# A nanobody on the helices and strands of a FeoA-like domain

The nanobody covered a patch where helices met strands on its target, a ferrous iron transporter FeoA-like domain-containing protein from a Planctomycetota bacterium. This surface mixed nonpolar side chains with arginines and glutamates.

Target sequence: MSPSEPSLATLALNHRGIVREVVGNGAAADRLRELGLTRGTSVELLRQAPFGGPMIFSLRGYQLCLRPTEAAKVLVGLSTSPQ

Starting nanobody: QVQLVESGGGLVQAGGSLRLSCAVSGRTFSVYSMGWFRQAPGKEREFVAGINRDGRVFYVADSAKGRFTISRDNAKNSVYLQMDSLKPEDTALYYCAASRIIFLSLDGGEELFDYWGQGTQVTVSS

Backbone model:
């Protein structure tokens, strides 16, 4: 049992998560949902800048740059990437 | 394969206005987020303003807030920087840049932009 819920911020490089929900009800959360981070969306981590820098994800045929704090708001199911 | 050409630079008095344009060719403009950067002599390149492919502005530098407005026109394959209330400190070579990345918030540097124009000079005299 994990002490914290998996999120896009916890994805490993080149691993995928399936979006479960976006946490929160503010403008930032609404923007994440508008960008296609909706239940069932497959998301892959393509790049992670060092020292907590930006994360670049692939979803729905495009790339999305999120800070780790923004990515942490997006809860996911377990990765199935064959690493 | 994507070419970016900036225009609209020139000499202007402090307090004046300029509108920079960036024409994009070679690939579909609508898939790119666009940014304006500037570099003054002896200084590092500075991110000035950014706009996502859907027209949402995701960044304006503190030094430009309230004075500079980024916009885009997908029908003309162009992005613009309207610069009002210009100051001598705004003197720089201004670059247009393009990225396939969509940005939620301010967190990026020039390394996240793949295509660059050659720049247009803006000189603001007092």
């Amino acid at each position: 049992m994990s002490p914290s819920e998996p999120s896009l911020a916890t994805l490993a490089l080149n691993h995928r998560g399936i979006v479960r929900e976006v946490v929160g009800n503010g403008a930032a959360a609404d923007r994440l949902r508008e960008l296609g981070l909706t239940r069932g969306t497959s998301v892959e981590l393509l790049r992670q800048a060092p020292f907590g820098g930006p994360m670049i994800f692939s979803l729905r045929g495009y790339q999305l740059c999120l800070r780790p704090t923004e990515a942490a708001k997006v809860l996911v199911g377990l990765s199935t990437s064959p690493q | 394969q994507v070419q970016l050409v900036e225009s609209g630079g020139g000499l202007v008095q402090a307090g004046g206005s300029l509108r920079l344009s960036c024409a994009v060719s070679g690939r579909t403009f609508s898939v790119y987020s666009m940014g304006w950067f500037r570099q003054a002599p002896g200084k590092e390149r500075e991110f000035v303003a950014g706009i996502n492919r859907d027209g949402r502005v995701f960044y304006v530098a503190d030094s430009a807030k309230g004075r500079f407005t980024i916009s885009r026109d997908n029908a003309k394959n162009s992005v613009y920087l309207q610069m009002d209330s210009l100051k001598p400190e705004d003197t720089a070579l201004y670059y247009c840049a393009a990225s396939r990345i969509i940005f939620l918030s301010l967190d990026g540097g020039e390394e996240l932009f793949d295509y660059w124009g050659q720049g247009t000079q803006v000189t603001v005299s007092s």

Residues are numbered sequentially along each chain, with no antibody numbering scheme. All structures and outcomes here came from prediction rather than measurement.

The binder's CDR3 loop made most of the starting contacts, and its I102 and L104 formed backbone hydrogen bonds with the target strand carrying Q63 and C65. From CDR2, binder R56 reached target R31 and E34. Each mutant was built on the best design so far, the incumbent, and compared with it.

## The helical patch and the neighbouring strands

The first swap was L104K. The binder's leucine had nestled against target R31, L32, L35, L66 and E70. The mutant's predicted engagement with the target faded. Lysine kept those contacts and added a salt bridge to E70, but the cost of placing a charge among three leucines probably outweighed it.

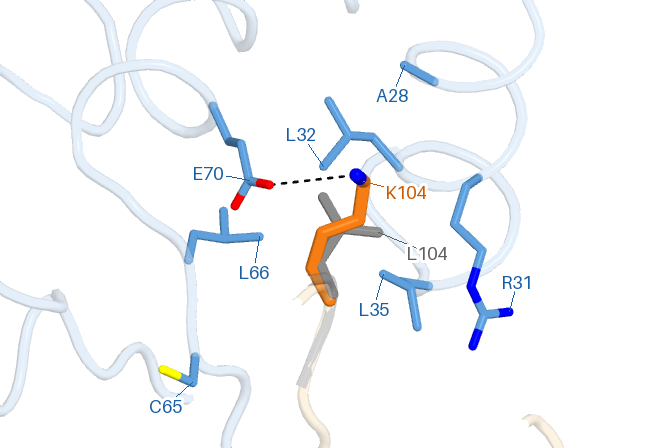
L104K near target L32, L35, L66 and E70, with the old side chain gray, the new one orange and target residues blue. Only one of the repeated predictions is pictured each time, with dashes for its possible hydrogen bonds; the text goes by what most predictions agree on, which may be fewer bonds.

The next mutant combined S105I and L112R. Binder S105 had hydrogen-bonded to target E70, while L112 grazed target R47, I56 and C65. Given these swaps, the binder was expected to bind far worse. No reliable pose emerged. Losing the hydroxyl or bringing a positive charge near R47 could each have contributed.

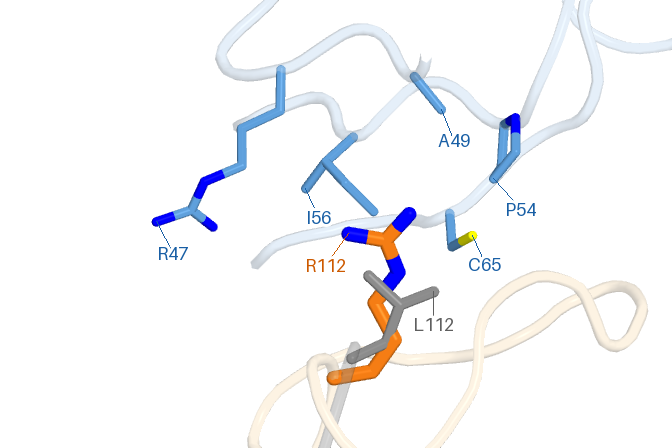
L112R beside target R47, P54, I56 and C65.

I101V and L106N were evaluated together. Binder I101 had rested on target I56 and C65, and L106 only brushed R67. The result was a looser predicted binder than the incumbent. Valine kept both contacts and added Q63, while asparagine still brushed R67, so the contacts did not explain the decline.

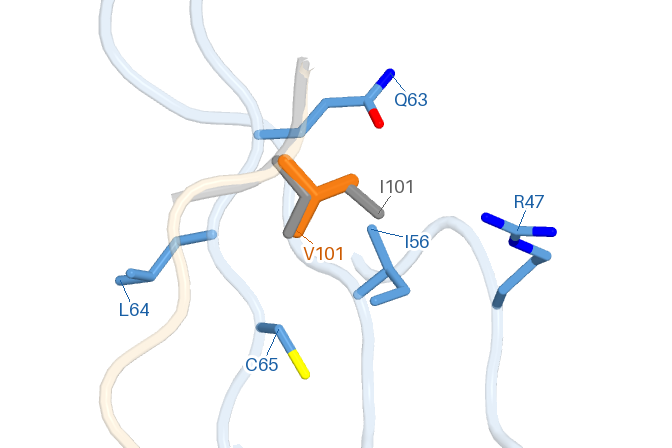
I101V beside target I56, Q63 and C65.

R53V, in CDR2, came with F103M. Binder R53 had skimmed target Y62, and F103 lay against C65. Following these swaps, the target was predicted to be bound less well. Valine made no lasting contact and methionine hardly reached C65. Binder I101 and I102 gained target L64 and L35, respectively, but L104 lost its backbone bond to C65, suggesting that the loop had shifted.

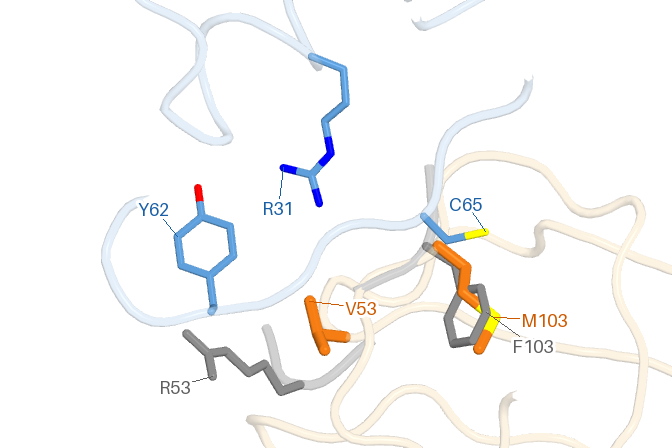
F103M and R53V with target R31, Y62 and C65.

## From target R67 across to the helices

D107S replaced a binder aspartate that lay against target P54 and R67 and formed a salt bridge with the latter. Predicted engagement held about steady, and the starting design remained the incumbent. Serine touched both residues without the salt bridge. The charge pair apparently contributed little, as is common when water competes for the partners.

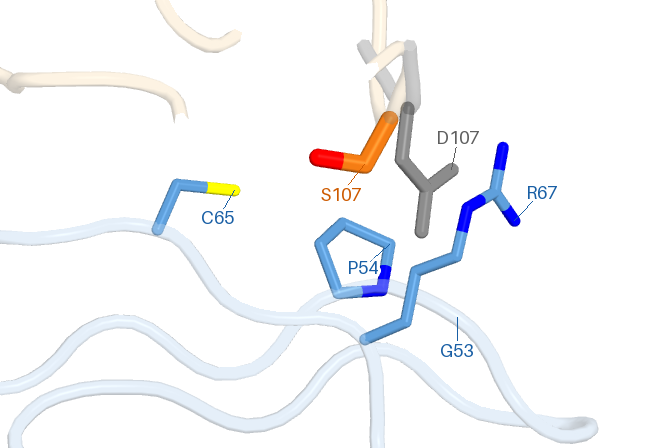
D107S beside target P54 and R67.

I102W was paired with S105W. Binder I102 had leaned on target Y62 and L64, and S105 bonded to E70. With two tryptophans, the binder was expected to bind far worse. W102 kept its backbone bonds and reached L35, W105 traded the E70 bond for contact with R67, and binder D54 gained a salt bridge to target R31. Crowding or the lost hydrogen bond may have been responsible.

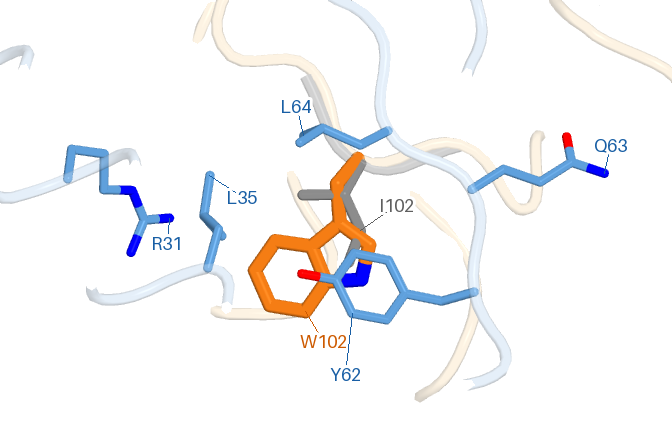
I102W among target L35, Y62 and L64.

L104F was then evaluated, altering the binder leucine set among target R31, L32, L35, L66 and E70. It gave a tighter predicted binder and became the incumbent. Phenylalanine preserved every contact, including the backbone bond to C65, and extended to target A28. Its larger, uncharged ring probably filled this mostly nonpolar hollow more completely.

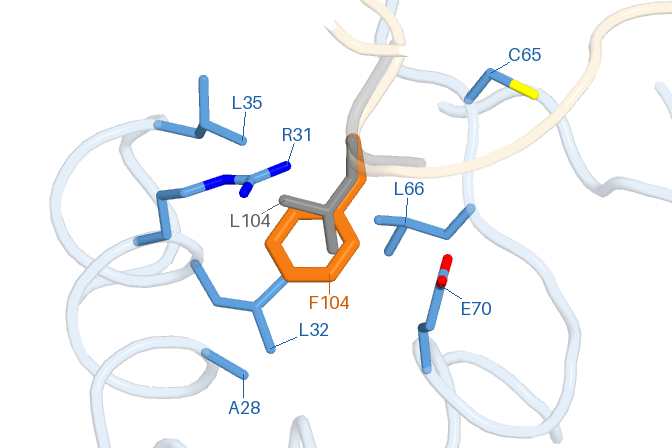
L104F among target A28, R31, L32, L35 and L66.

L106I and L112I changed two binder leucines, the first grazing target R67 and the second now resting on I56. Afterwards, the target was predicted to be bound worse than by the incumbent. I106 met target P54, while I112 only skimmed R47, I56 and C65. Isoleucine branches closer to the backbone, which may have spoiled the fit at either position.

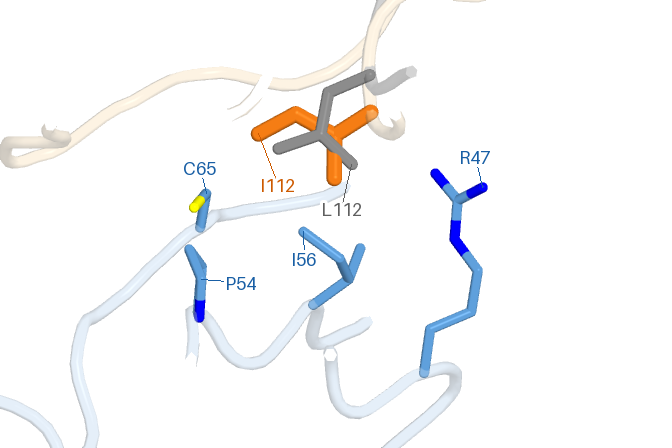
L112I beside target R47, P54, I56 and C65.

I101V returned alongside F104V. In the incumbent, I101 touched target I56, Q63 and C65, and F104 spanned the hollow from A28 to E70. Predicted engagement fell sharply. V101 lost I56, and V104 lost A28, R31 and L35. The shorter side chains probably left gaps, although the pair could not show which mattered more.

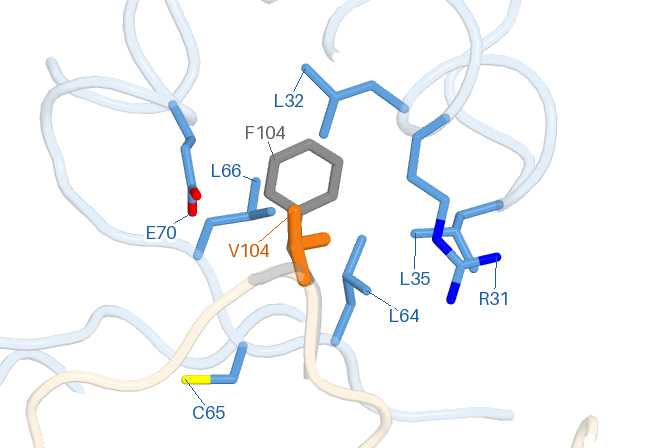
F104V with target R31, L32, L35, L66 and E70.

I102F was combined with D107S. Binder I102 had contacted target Y62 and L64, and D107 paired with R67. Given both swaps, the binder was expected to bind better, and this mutant took over as incumbent. F102 added L35 while keeping its backbone bonds, S107 rested on R67, and binder R56 stopped packing against target R31. D107S alone had been about neutral earlier, so the ring was the likelier source of the gain. Yet tryptophan had also reached L35 in a mutant that fared poorly, so that contact was no guarantee.

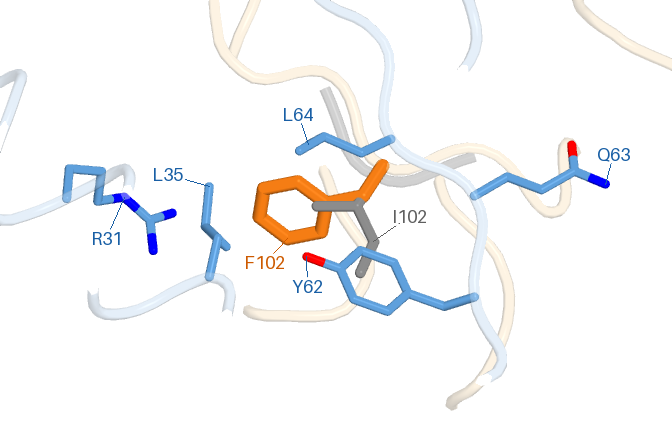
I102F among target L35, Y62 and L64.

F104M and S107D came up for evaluation next, replacing the binder's ring in the hollow and its serine against target R67. The mutant was a looser predicted binder. Methionine touched the same residues as phenylalanine, aspartate restored the R67 salt bridge, and binder R56 leaned on target R31 again. Since that bridge had mattered little before, a flexible chain was plausibly a poorer filler than a rigid ring.

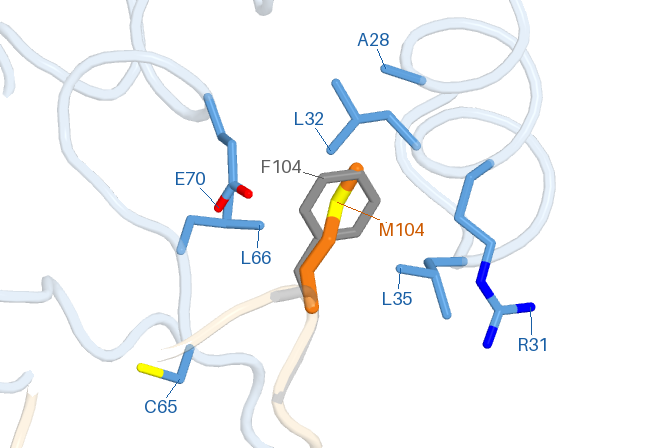
F104M among target A28, L32, L35 and L66.

## Target E70, C65 and their surroundings

S105T added a methyl group to the binder serine, which in this incumbent hydrogen-bonded to both target R67 and E70. Following the swap, the target was predicted to be bound less well. Threonine kept both bonds and also pressed against E70. No lost contact explained the result, though the branch may have been awkward in a tight polar spot.

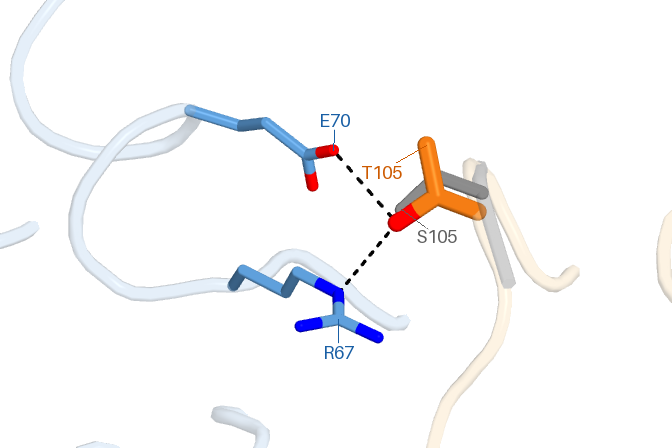
S105T with target R67 and E70.

F103K and L112F altered the binder residues lying on target C65 and I56, respectively. Predicted engagement weakened greatly. Lysine still touched C65, F112 added P54, and binder R56 gained a salt bridge with target E34. The contacts gave no clear cause, but a charge against cysteine or extra bulk at 112 could have been costly.

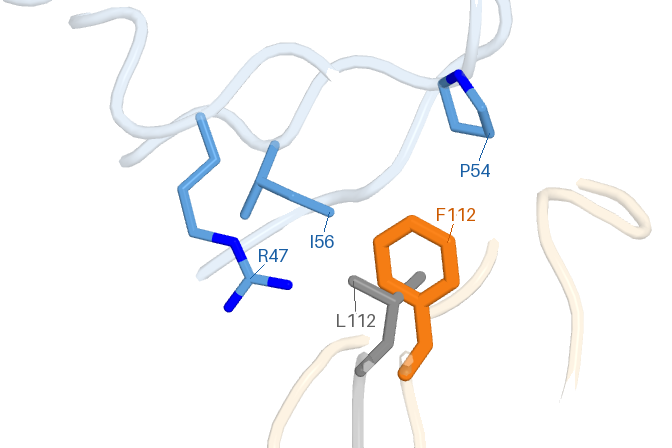
L112F beside target R47, P54 and I56.

F103Y put a hydroxyl on the binder ring that rested against target C65. With this swap alone, the binder was expected to bind worse. Tyrosine kept the contact, leaving the decline unexplained. Perhaps the hydroxyl lacked room or a partner.

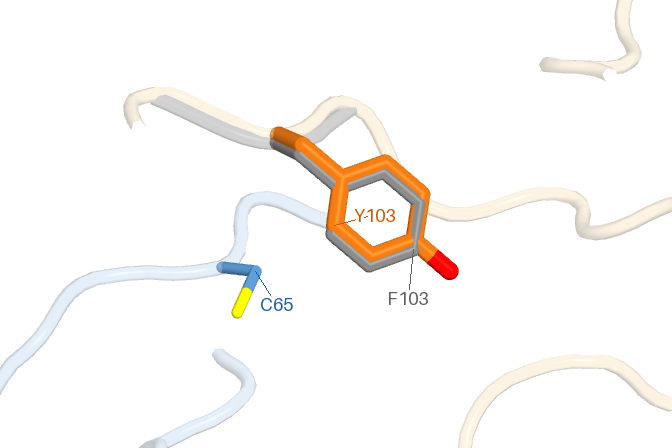
F103Y beside target C65.

F104L was evaluated on its own, putting the original leucine where the binder's ring touched target A28, R31, L32, L35, L66 and E70. The result was a far looser predicted binder. Leucine fell short of A28, and binder L112 lost its hold on target I56. This reversal supported the inference that the ring filled the hollow better, and suggested that it also steadied the rest of the loop.

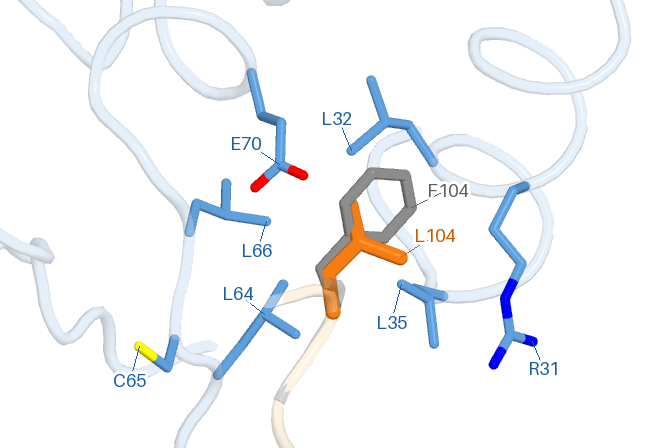
F104L among target R31, L32, L35 and L66.

## The rim and the centre of the interface

R53P and L106W were introduced together. Binder R53 had grazed target Y62, and L106 made a hydrogen bond to R67 involving the backbone. Following these swaps, the target was predicted to be bound better, and the mutant became the incumbent. Proline had no persistent target contact, and tryptophan simply kept the R67 bond. The contacts did not account for the gain. Either swap might have helped by shaping the binder's loops.

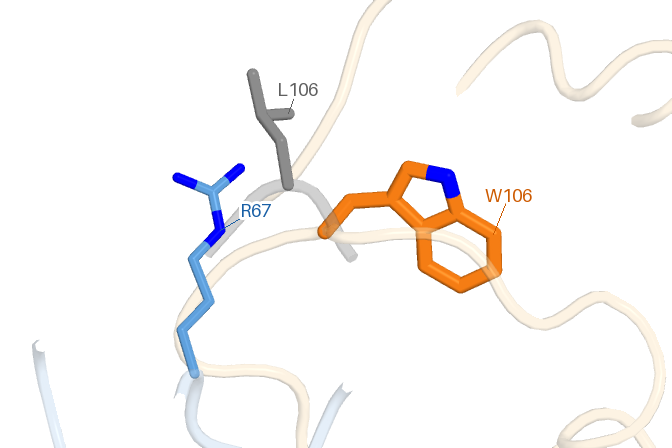
L106W beside target R67.

W106F and S107N changed the two binder residues that bonded to and rested on target R67, respectively. Predicted engagement stayed about level, so the incumbent was retained. F106 kept the bond, while N107 touched P54 as well as R67 and hydrogen-bonded to the backbone of target G52. This rim seemed tolerant, unless the two effects cancelled.

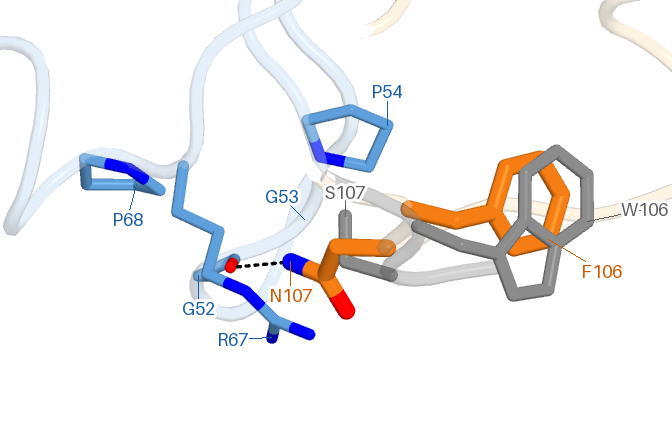
S107N and W106F near target G52, P54 and R67.

I101H came with F103N. Binder I101 had lain on target I56 and C65, and F103 on C65. Given these swaps, the binder was expected to bind far worse. The complex could not be modelled with confidence. Two polar side chains probably suited this nonpolar stretch badly, though their separate effects were unknown.

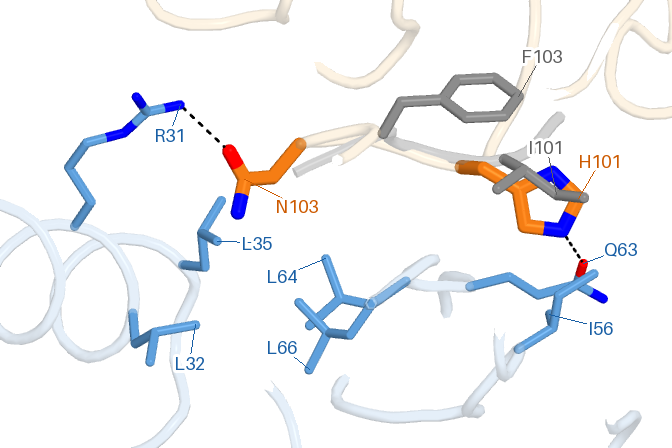
I101H and F103N with target I56, Q63 and L64.

F102I and F104L were evaluated jointly. The binder's F102 had covered target L35, Y62 and L64, while F104 filled the adjoining hollow. The mutant was a much looser predicted binder. Both positions lost L35, and 104 also lost A28 and its backbone bond to C65. The smaller side chains probably left the helical face poorly covered, although F104L alone had already been very costly.

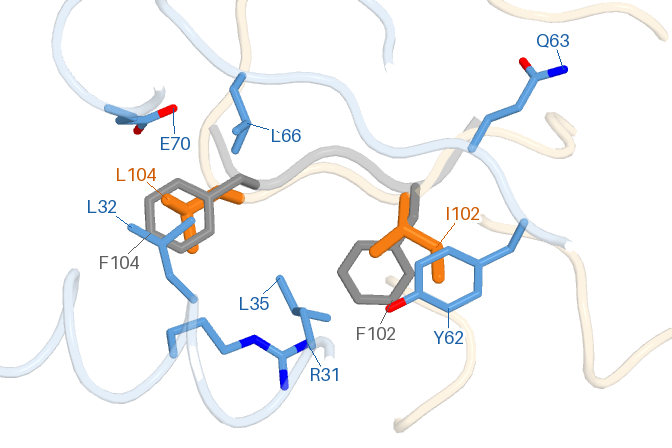
F104L and F102I with target R31, L32, L35 and Y62.

## The whole interface

The best design overall carried R53P, I102F, L104F, L106W and D107S. It had a confidently modelled interface and was predicted to bind far better than the starting nanobody.

Final nanobody: QVQLVESGGGLVQAGGSLRLSCAVSGRTFSVYSMGWFRQAPGKEREFVAGINPDGRVFYVADSAKGRFTISRDNAKNSVYLQMDSLKPEDTALYYCAASRIFFFSWSGGEELFDYWGQGTQVTVSS

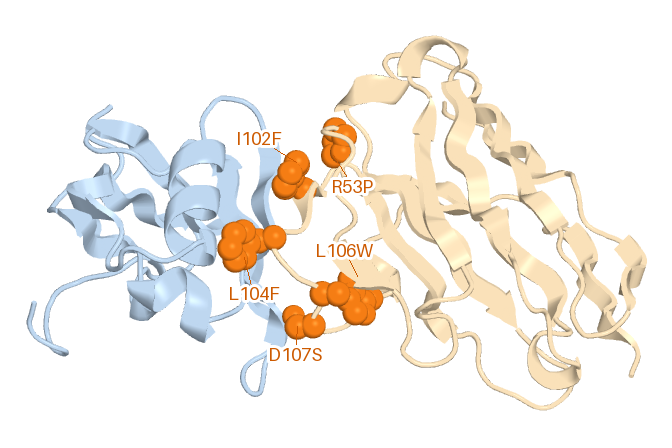
The final complex, with the target pale blue, the binder pale orange and side chains that differ from the start as orange spheres.

The predictions favored a nonpolar CDR3 held by backbone hydrogen bonds to target Q63 and C65. The clearest preference was for phenylalanine at binder 104, filling the hollow lined by target A28, R31, L32, L35, L66 and E70. Phenylalanine at 102, against target L35, Y62 and L64, was also favored, on less direct evidence. Around these, the predictions supported keeping binder I101, F103 and L112 on target I56 and C65, and a small serine at 105 to bond with E70.

The rim looked more permissive: binder 107 accepted aspartate, serine or asparagine, and 106 either tryptophan or phenylalanine. P53 and W106 were favored only as a pair. The swaps to avoid, by these predictions, were those that put charge or a smaller side chain at 104, polar groups at 101 or 103, or extra bulk at 105, though several were tested only in combination. Added salt bridges did not make up for such changes.